Scientist: The target is a 2'-5' RNA ligase from Spirochaetota.
Target sequence: MEFSISIQPDEDLKKQIDSLRYHYDRKLLRENAPYIKVYGPVESFINLKKISVLVTDYFKQKKRFRIHTDMIGFLDSEKTIFLNITAPLKIREIYEDLKKIINLPEPPFFFPHIEIAKNHSLEELETIYEELKENEIHYNSFCENIAIHFKEGHFWEEYASFVL
Starting binder sequence: SEEEKEKFKELKDELIEKIEDPKKKEQIEKIYEELKNKYEPKGLKRALRLLVSIVQGLGAIPLNEENEGFFKRIQELIK

This is the structural model for those sequences.
């Protein structure tokens, strides 16, 4: 079973991302909330109930924090257009901590970002990116809501959520 | 401009030099080449902003007092 741990952006940022997805990737809009992954996606052989307890216990000692966004990026190697998170060190810290306490095989590549479009060919993504590349969404989002999702077919379903 | 290209290369070289893990160094080199090709010649500042965020997100550079100062300097240059 594949799962991920994410922070949810506040409603204003969510609306901006959903608007972009509506125009550029409606499949992504329907299948994923605009989460900021802090761990995963990763295949688990451990019960999600146990994972949820570990995650809840970890976050009990954490305070809500802020993230900043700035520009739209595009990486050919990831086939993804994304909103960049500036100075992502807090999210990296959380990822490293969760990696230690969950102790599952690590994904090969991780950096914090918010997906805008990915369900296209590289050529289509290049065209979309040319339309978006000068856009900046300078946003200071308050991060207080943590969610655990698991993959059911093509959809990510919420398993648990809690407030920092 | 050629001056901006030289500054971008110099900042990239400084960034790569601070990466201790050879696998992360190789990974960042590949990402740098991709960003350079995508943003050349007008968007190199944007390419550097992305590269710095990715390097930080990957945890490729150890956090200490020297490296915190380095990141603050770079972030000022690319704002």
């Amino acid at each position: 079973m594949e799962f991920s741990i994410s922070i949810q952006p506040d409603e204003d940022l969510k609306k901006q991302i959903d608007s972009l997805r509506y125009h550029y990737d409606r499949k992504l809009l329907r299948e994923n909330a605009p989460y900021i992954k802090v761990y995963g996606p990763v295949e688990s052989f451990i019960n999600l109930k146990k994972i949820s307890v570990l995650v809840t216990d970890y976050f009990k000692q954490k305070k809500r924090f802020r993230i900043h966004t700035d520009m739209i990026g595009f990486l050919d190697s990831e086939k993804t257009i994304f909103l960049n998170i500036t100075a992502p060190l807090k999210i990296r810290e959380i990822y490293e901590d969760l990696k230690k306490i969950i102790n599952l095989p690590e994904p090969p590549f991780f950096f914090p970002h918010i997906e805008i479009a990915k369900n296209h060919s590289l050529e289509e993504l290049e065209t979309i990116y040319e339309e978006l590349k000068e856009n900046e969404i300078h946003y200071n989002s308050f991060c207080e809501n943590i969610a655990i999702h698991f993959k059911e077919g093509h959809f990510w379903e919420e398993y648990a959520s809690f407030v920092l | 401009s050629e001056e901006e290209k030289e500054k971008f290369k110099e900042l990239k070289d400084e960034l790569i030099e601070k990466i201790e893990d050879p696998k992360k160094k190789e990974q960042i080199e590949k990402i740098y080449e991709e960003l350079k090709n995508k943003y050349e010649p007008k968007g190199l500042k944007r390419a550097l902003r992305l590269l710095v965020s990715i390097v930080q997100g990957l945890g490729a550079i150890p956090l200490n007092e020297e490296n915190e100062g380095f990141f603050k300097r770079i972030q000022e240059l690319i704002k």
Every structure and every binding effect discussed here is computed; none has been measured.

Scientist: The first variant makes two replacements in helix 3 of the binder, L to V at position 50 and Q to Y at position 56. How does it fare?

Colleague: Predicted affinity falls, so the starting design remains the parent. In the parent, L50 nestles against the target's M71, G73, F82 and N84; V50 loses G73. Y56 keeps Q56's contacts with P88 and L89 and adds R92, but the backbone hydrogen bonds from G57 and L58 to R92 disappear. The shorter valine probably fills the greasy pocket less well, though the pair can't be separated here.

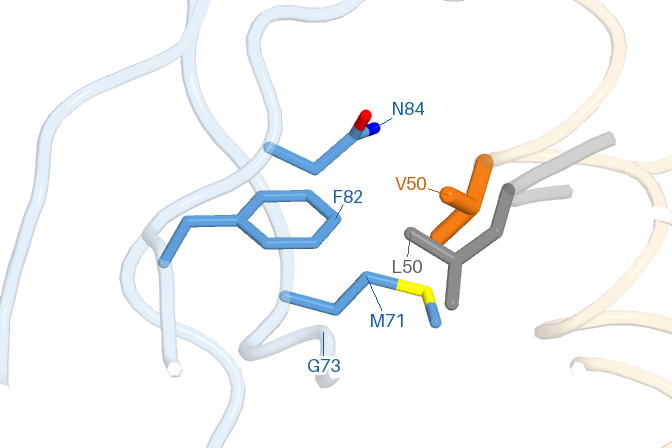
L to V at position 50, with the old side chain gray, the new one orange, and the target's M71, G73, F82 and N84 blue. Throughout, dashed lines are the polar contacts of just the one model drawn; only those that persist from model to model count as bonds in the text.

Scientist: Next, I to L at position 31, in helix 2.

Colleague: This one is predicted to be harmless, neither gain nor loss, and the parent stays. I31 rests on the target's F109, while L31 leans on L75 instead. Both side chains are greasy and alike in size, so one hydrophobic contact plausibly stands in for the other.

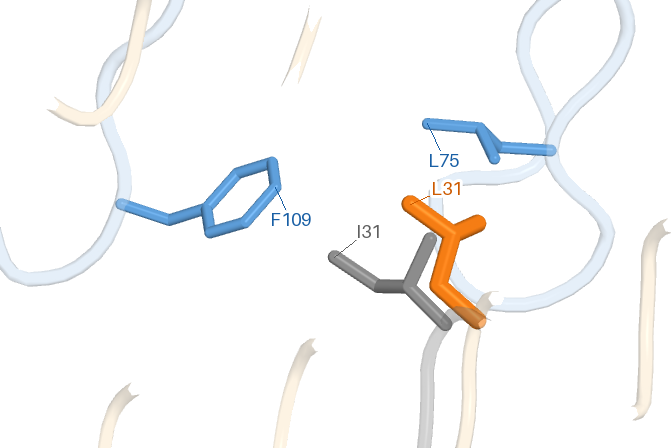
I to L at position 31, shown with the target's L75 and F109.

Scientist: What about L to A at position 58, near the end of helix 3?

Colleague: The predicted effect is positive, and this variant becomes the parent. A58 keeps both the backbone hydrogen bond to the target's R92 and the contact with F109. Meanwhile, the binder's I28 and I54 now reach F109 as well. A likely reason is that the smaller side chain leaves them room on that aromatic ring.

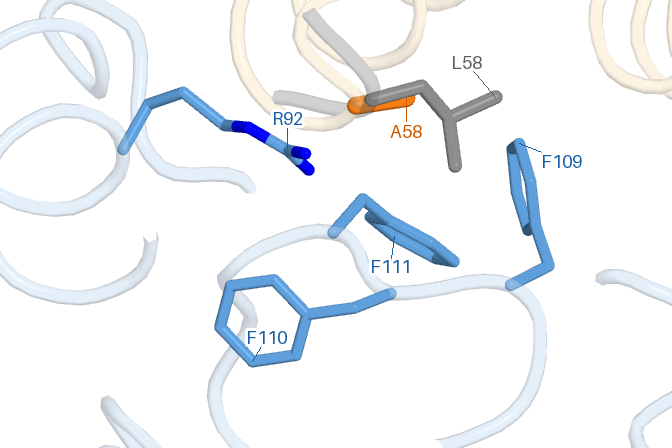
L to A at position 58, shown with the target's R92, F109, F110 and F111.

Scientist: With A58 in place, position 50 comes up again, this time L to I.

Colleague: It scores level with the parent, which is kept. I50 still touches the target's M71, F82 and N84 but gives up G73. Elsewhere, Y39 gains a hydrogen bond to the backbone of I72, and R49 loses its salt bridge with E136. Isoleucine is as large and greasy as leucine, which may be why the pocket tolerates it.

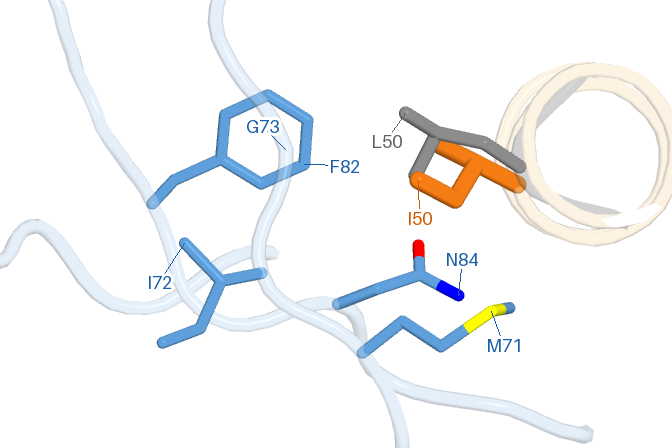
L to I at position 50, shown with the target's M71, I72, G73, F82 and N84.

Scientist: Now a pair: L to V at position 35 in helix 2, and I to T at position 54 in helix 3.

Colleague: Predicted to be harmful; the parent stands. L35 sits against the target's L75, and V35 makes only faint contact there and with F74. T54 still meets F109 and F111, as I54 does. R49 also loses its salt bridge with D70. Both replacements trim greasy surface facing a greasy site, which may be the cost, but the predictions don't say which matters more.

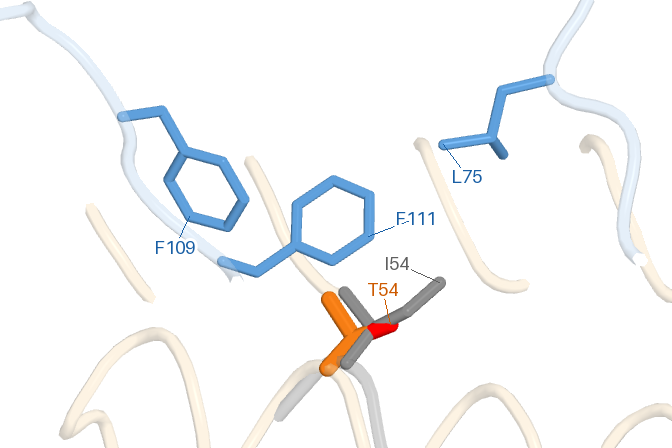
I to T at position 54, shown with the target's L75, F109 and F111.

Scientist: Then Q to M at position 56, alone.

Colleague: No real change in predicted affinity, so the parent carries on. Q56 only grazes the target's P88, L89 and R92. M56 settles on A87 and L89, and its backbone hydrogen-bonds to R92, while G57 and A58 lose their own backbone bonds to that residue. The gains and losses seem to offset each other.

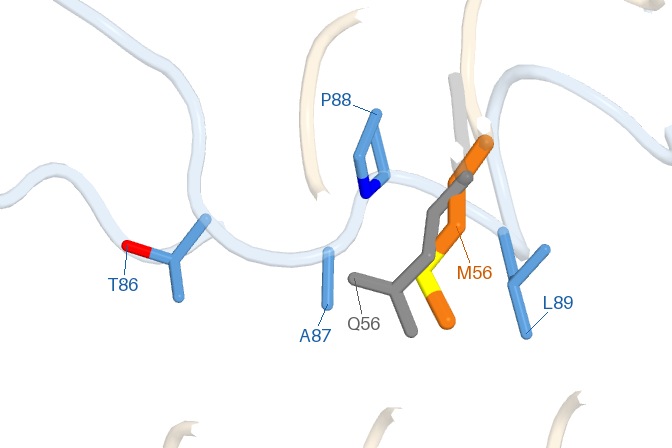
Q to M at position 56, shown with the target's T86, A87, P88 and L89.

Scientist: And Q to E at the same position?

Colleague: This variant scores below the parent and is dropped. E56 lies against the target's P88 and L89 and forms no salt bridge with nearby R92. A negative charge placed on nonpolar side chains, with no partner, is a plausible penalty. Y39 also loses its contact with Y129, and R46 its contact with E136.

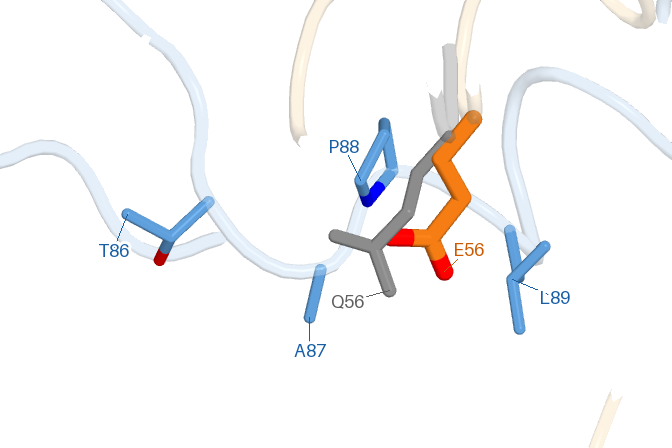
Q to E at position 56, shown with the target's T86, A87, P88 and L89.

Scientist: Moving to helix 2, E to F at position 34.

Colleague: Predicted affinity holds steady, and the parent is unchanged. E34 hydrogen-bonds to S77 and to the backbone of D76 and S77, although its charge sits close to that of D76. F34 gives up those bonds and lies against F74 and D76. The binder's K38 trades its salt bridge with D76 for ones with E126 and E130. Aromatic contact with F74 may make up for the lost polar bonds.

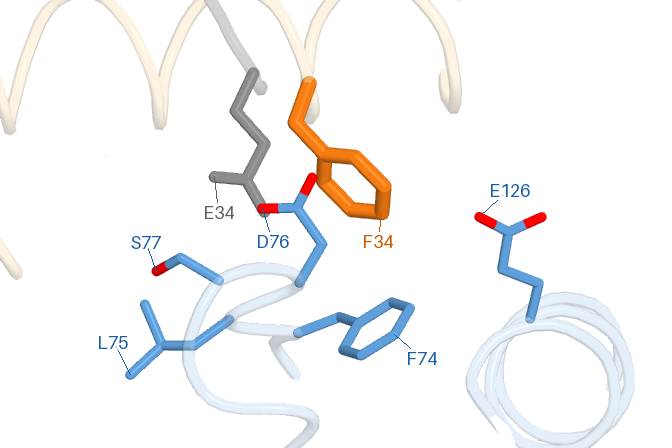
E to F at position 34, shown with the target's F74, L75, D76, S77 and E126.

Scientist: What does R to K at position 46, in helix 3, do?

Colleague: Nothing notable: it is predicted to be neutral, and the parent remains. R46 touches the target's M71, bonds to the backbone of K133 and pairs with E136. K46 keeps M71 and pairs with E134 instead. Either positive side chain can find an acidic partner here, which probably explains the tie.

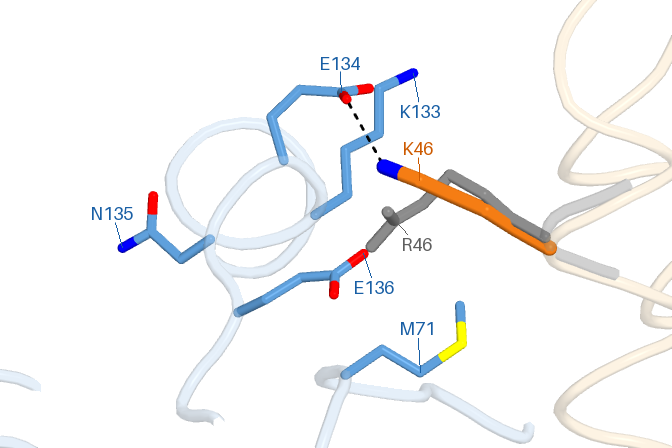
R to K at position 46, shown with the target's M71, K133, E134, N135 and E136.

Scientist: Another pair: E to Y at position 34 and G to N at position 57.

Colleague: Predicted affinity is far lower, and the parent is kept. The model finds no placement of this variant on the target that it trusts, so there are no new contacts to read. What is at risk is E34's bonding to D76 and S77 and G57's backbone bond to R92. The contacts can't show which replacement does the damage.

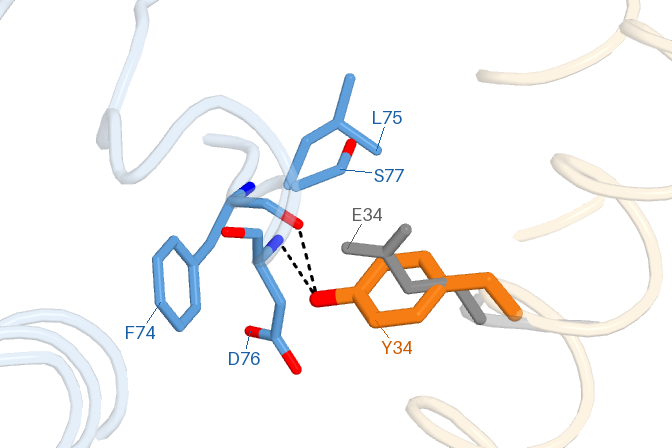
E to Y at position 34, shown with the target's F74, L75, D76 and S77.

Scientist: Two replacements in the loop between the helices follow: Y to Q at position 39 and P to E at position 41.

Colleague: The predicted effect is positive, and this variant takes over as the parent. Q39 keeps the hydrogen bond to the target's Y129 but not the ring contact. E41, like P41, has no lasting contact with the target. The neighboring E40 gains a salt bridge with K133, which may help, since opposite charges attract. The credit belongs to the pair, as neither replacement is tested alone.

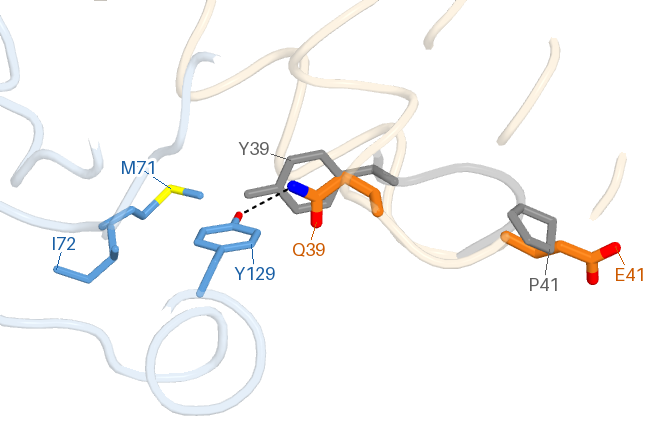
Y to Q at position 39 and P to E at position 41, shown with the target's M71, I72 and Y129.

Scientist: On that new parent, I to V at position 31 together with E to F at position 34.

Colleague: It is predicted to be harmful, so the parent stays. I31 touches both L75 and F109 of the target; V31 keeps only L75. F34 again swaps its polar bonds to D76 and S77 for contact with F74 and D76, and K38 loses its salt bridge with D76. Because F34 alone is neutral in the earlier background, the smaller V31 is a suspect, but not a proven one.

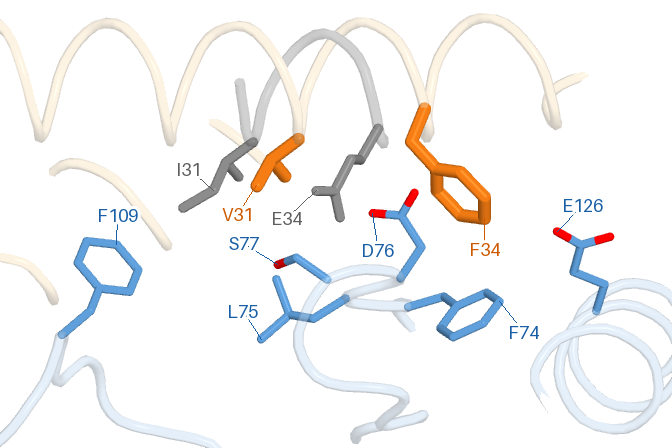
E to F at position 34 and I to V at position 31, shown with the target's F74, L75, D76, S77, F109 and E126.

Scientist: Next, I to L at position 54 and A to L at position 58, both in helix 3.

Colleague: Predicted affinity drops sharply, and the parent is retained. L54 still meets the target's F111. L58 keeps its backbone bond to R92 and touches F111 as well as F109. Yet I28 loses F109 and I31 loses L75. Bulk returning at position 58 may push those neighbors away, in line with the earlier gain from alanine, though L54 could share the blame.

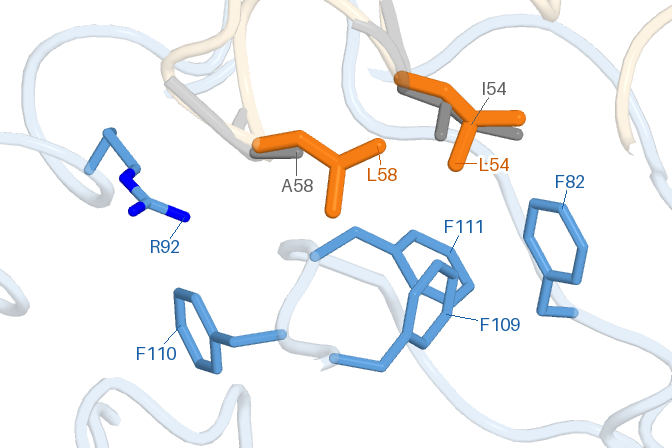
A to L at position 58 and I to L at position 54, shown with the target's F82, R92, F109, F110 and F111.

Scientist: Then L to Q at position 63, in the loop after helix 3.

Colleague: The prediction is a draw with the parent, which stays. L63 rests on the target's L89, and Q63 hardly reaches it. That single contact probably contributes little.

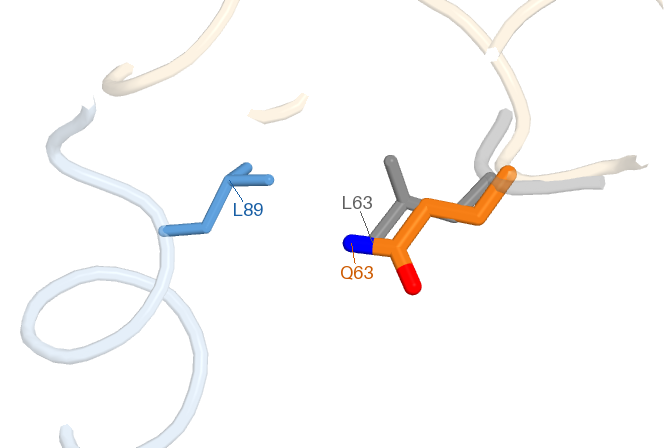
L to Q at position 63, shown with the target's L89.

Scientist: G to I at position 57?

Colleague: Strongly negative, by prediction; the parent holds. G57 has no side chain, and its backbone hydrogen-bonds to the target's R92. I57 touches P88, I91 and P112, but its backbone bond to R92 is gone, and so is A58's. The added bulk probably keeps the helix from sitting as close.

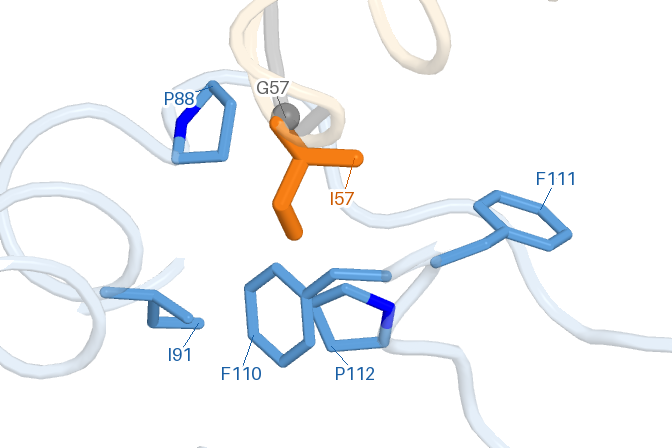
G to I at position 57, shown with the target's P88, I91, F110, F111 and P112.

Scientist: Now Q to K at position 27 in helix 2, with I to V at position 61 in the loop after helix 3.

Colleague: Predicted affinity rises, and this variant becomes the parent. K27 keeps Q27's contact with the target's F109 and adds a salt bridge with E78. Position 61 has no steady contact with the target before or after. The new charge pairing is the likelier source of the gain, but the two replacements aren't separated.

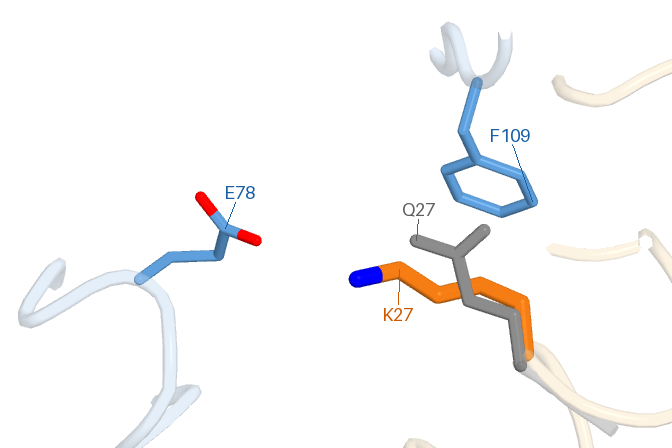
Q to K at position 27, shown with the target's E78 and F109.

Scientist: Last, S to L at position 53 in helix 3 and L to F at position 63.

Colleague: This variant scores far below the parent, which is kept. S53 hydrogen-bonds to the target's N84; L53 can't, and lies against M71, N84 and T86 instead. L50 loses F82 and N84, and R49 loses its salt bridge with E136. F63 only brushes L89 and R92. A large greasy side chain at position 53 may crowd L50, though the pairing leaves some doubt.

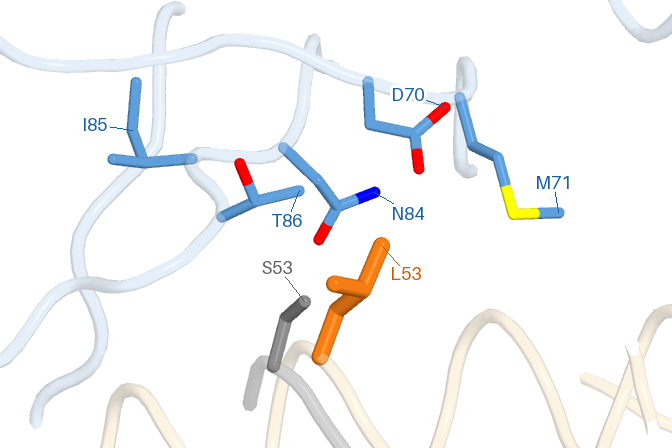
S to L at position 53, shown with the target's D70, M71, N84, I85 and T86.

Scientist: Which design finishes as the best?

Colleague: The one carrying L to A at position 58, Y to Q at 39, P to E at 41, Q to K at 27 and I to V at 61. Its predicted affinity is far higher than the starting design's.
Final binder sequence: SEEEKEKFKELKDELIEKIEDPKKKEKIEKIYEELKNKQEEKGLKRALRLLVSIVQGAGAVPLNEENEGFFKRIQELIK

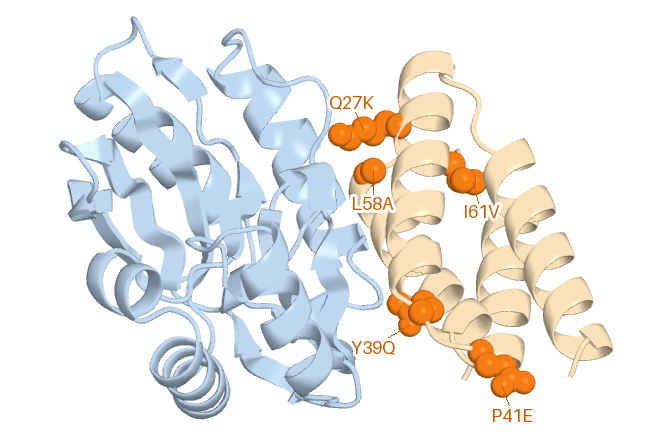
The whole final complex, with the target pale blue, the binder pale orange, and the side chains that differ from the start as orange spheres.

Scientist: What does this target want from a binder?

Colleague: The predictions favor greasy side chains where helices 2 and 3 meet its hydrophobic surface. Position 50 suits leucine or isoleucine against M71, F82 and N84. Position 31 takes isoleucine or leucine near L75 and F109, and positions 35 and 54 seem best left as leucine and isoleucine, though they were changed only in pairs.

Small residues matter where helix 3 runs close to R92: glycine at 57 and alanine at 58. Bulk at 57 is predicted to be costly, and probably at 58 too.

Around that core, charge and polarity should match the target. Lysine at 27 can pair with E78, a positive residue at 46 with E134 or E136, and serine at 53 can bond to N84. Glutamate at 34 works through D76 and S77, with phenylalanine a neutral alternative when alone. Glutamine at 39 goes with the improved loop, again as part of a pair.

The things to avoid are an unpaired negative charge at 56, beside P88 and L89, and, more tentatively, a large greasy residue at 53. Position 63 looks forgiving: losing its contact with L89 costs nothing in the predictions.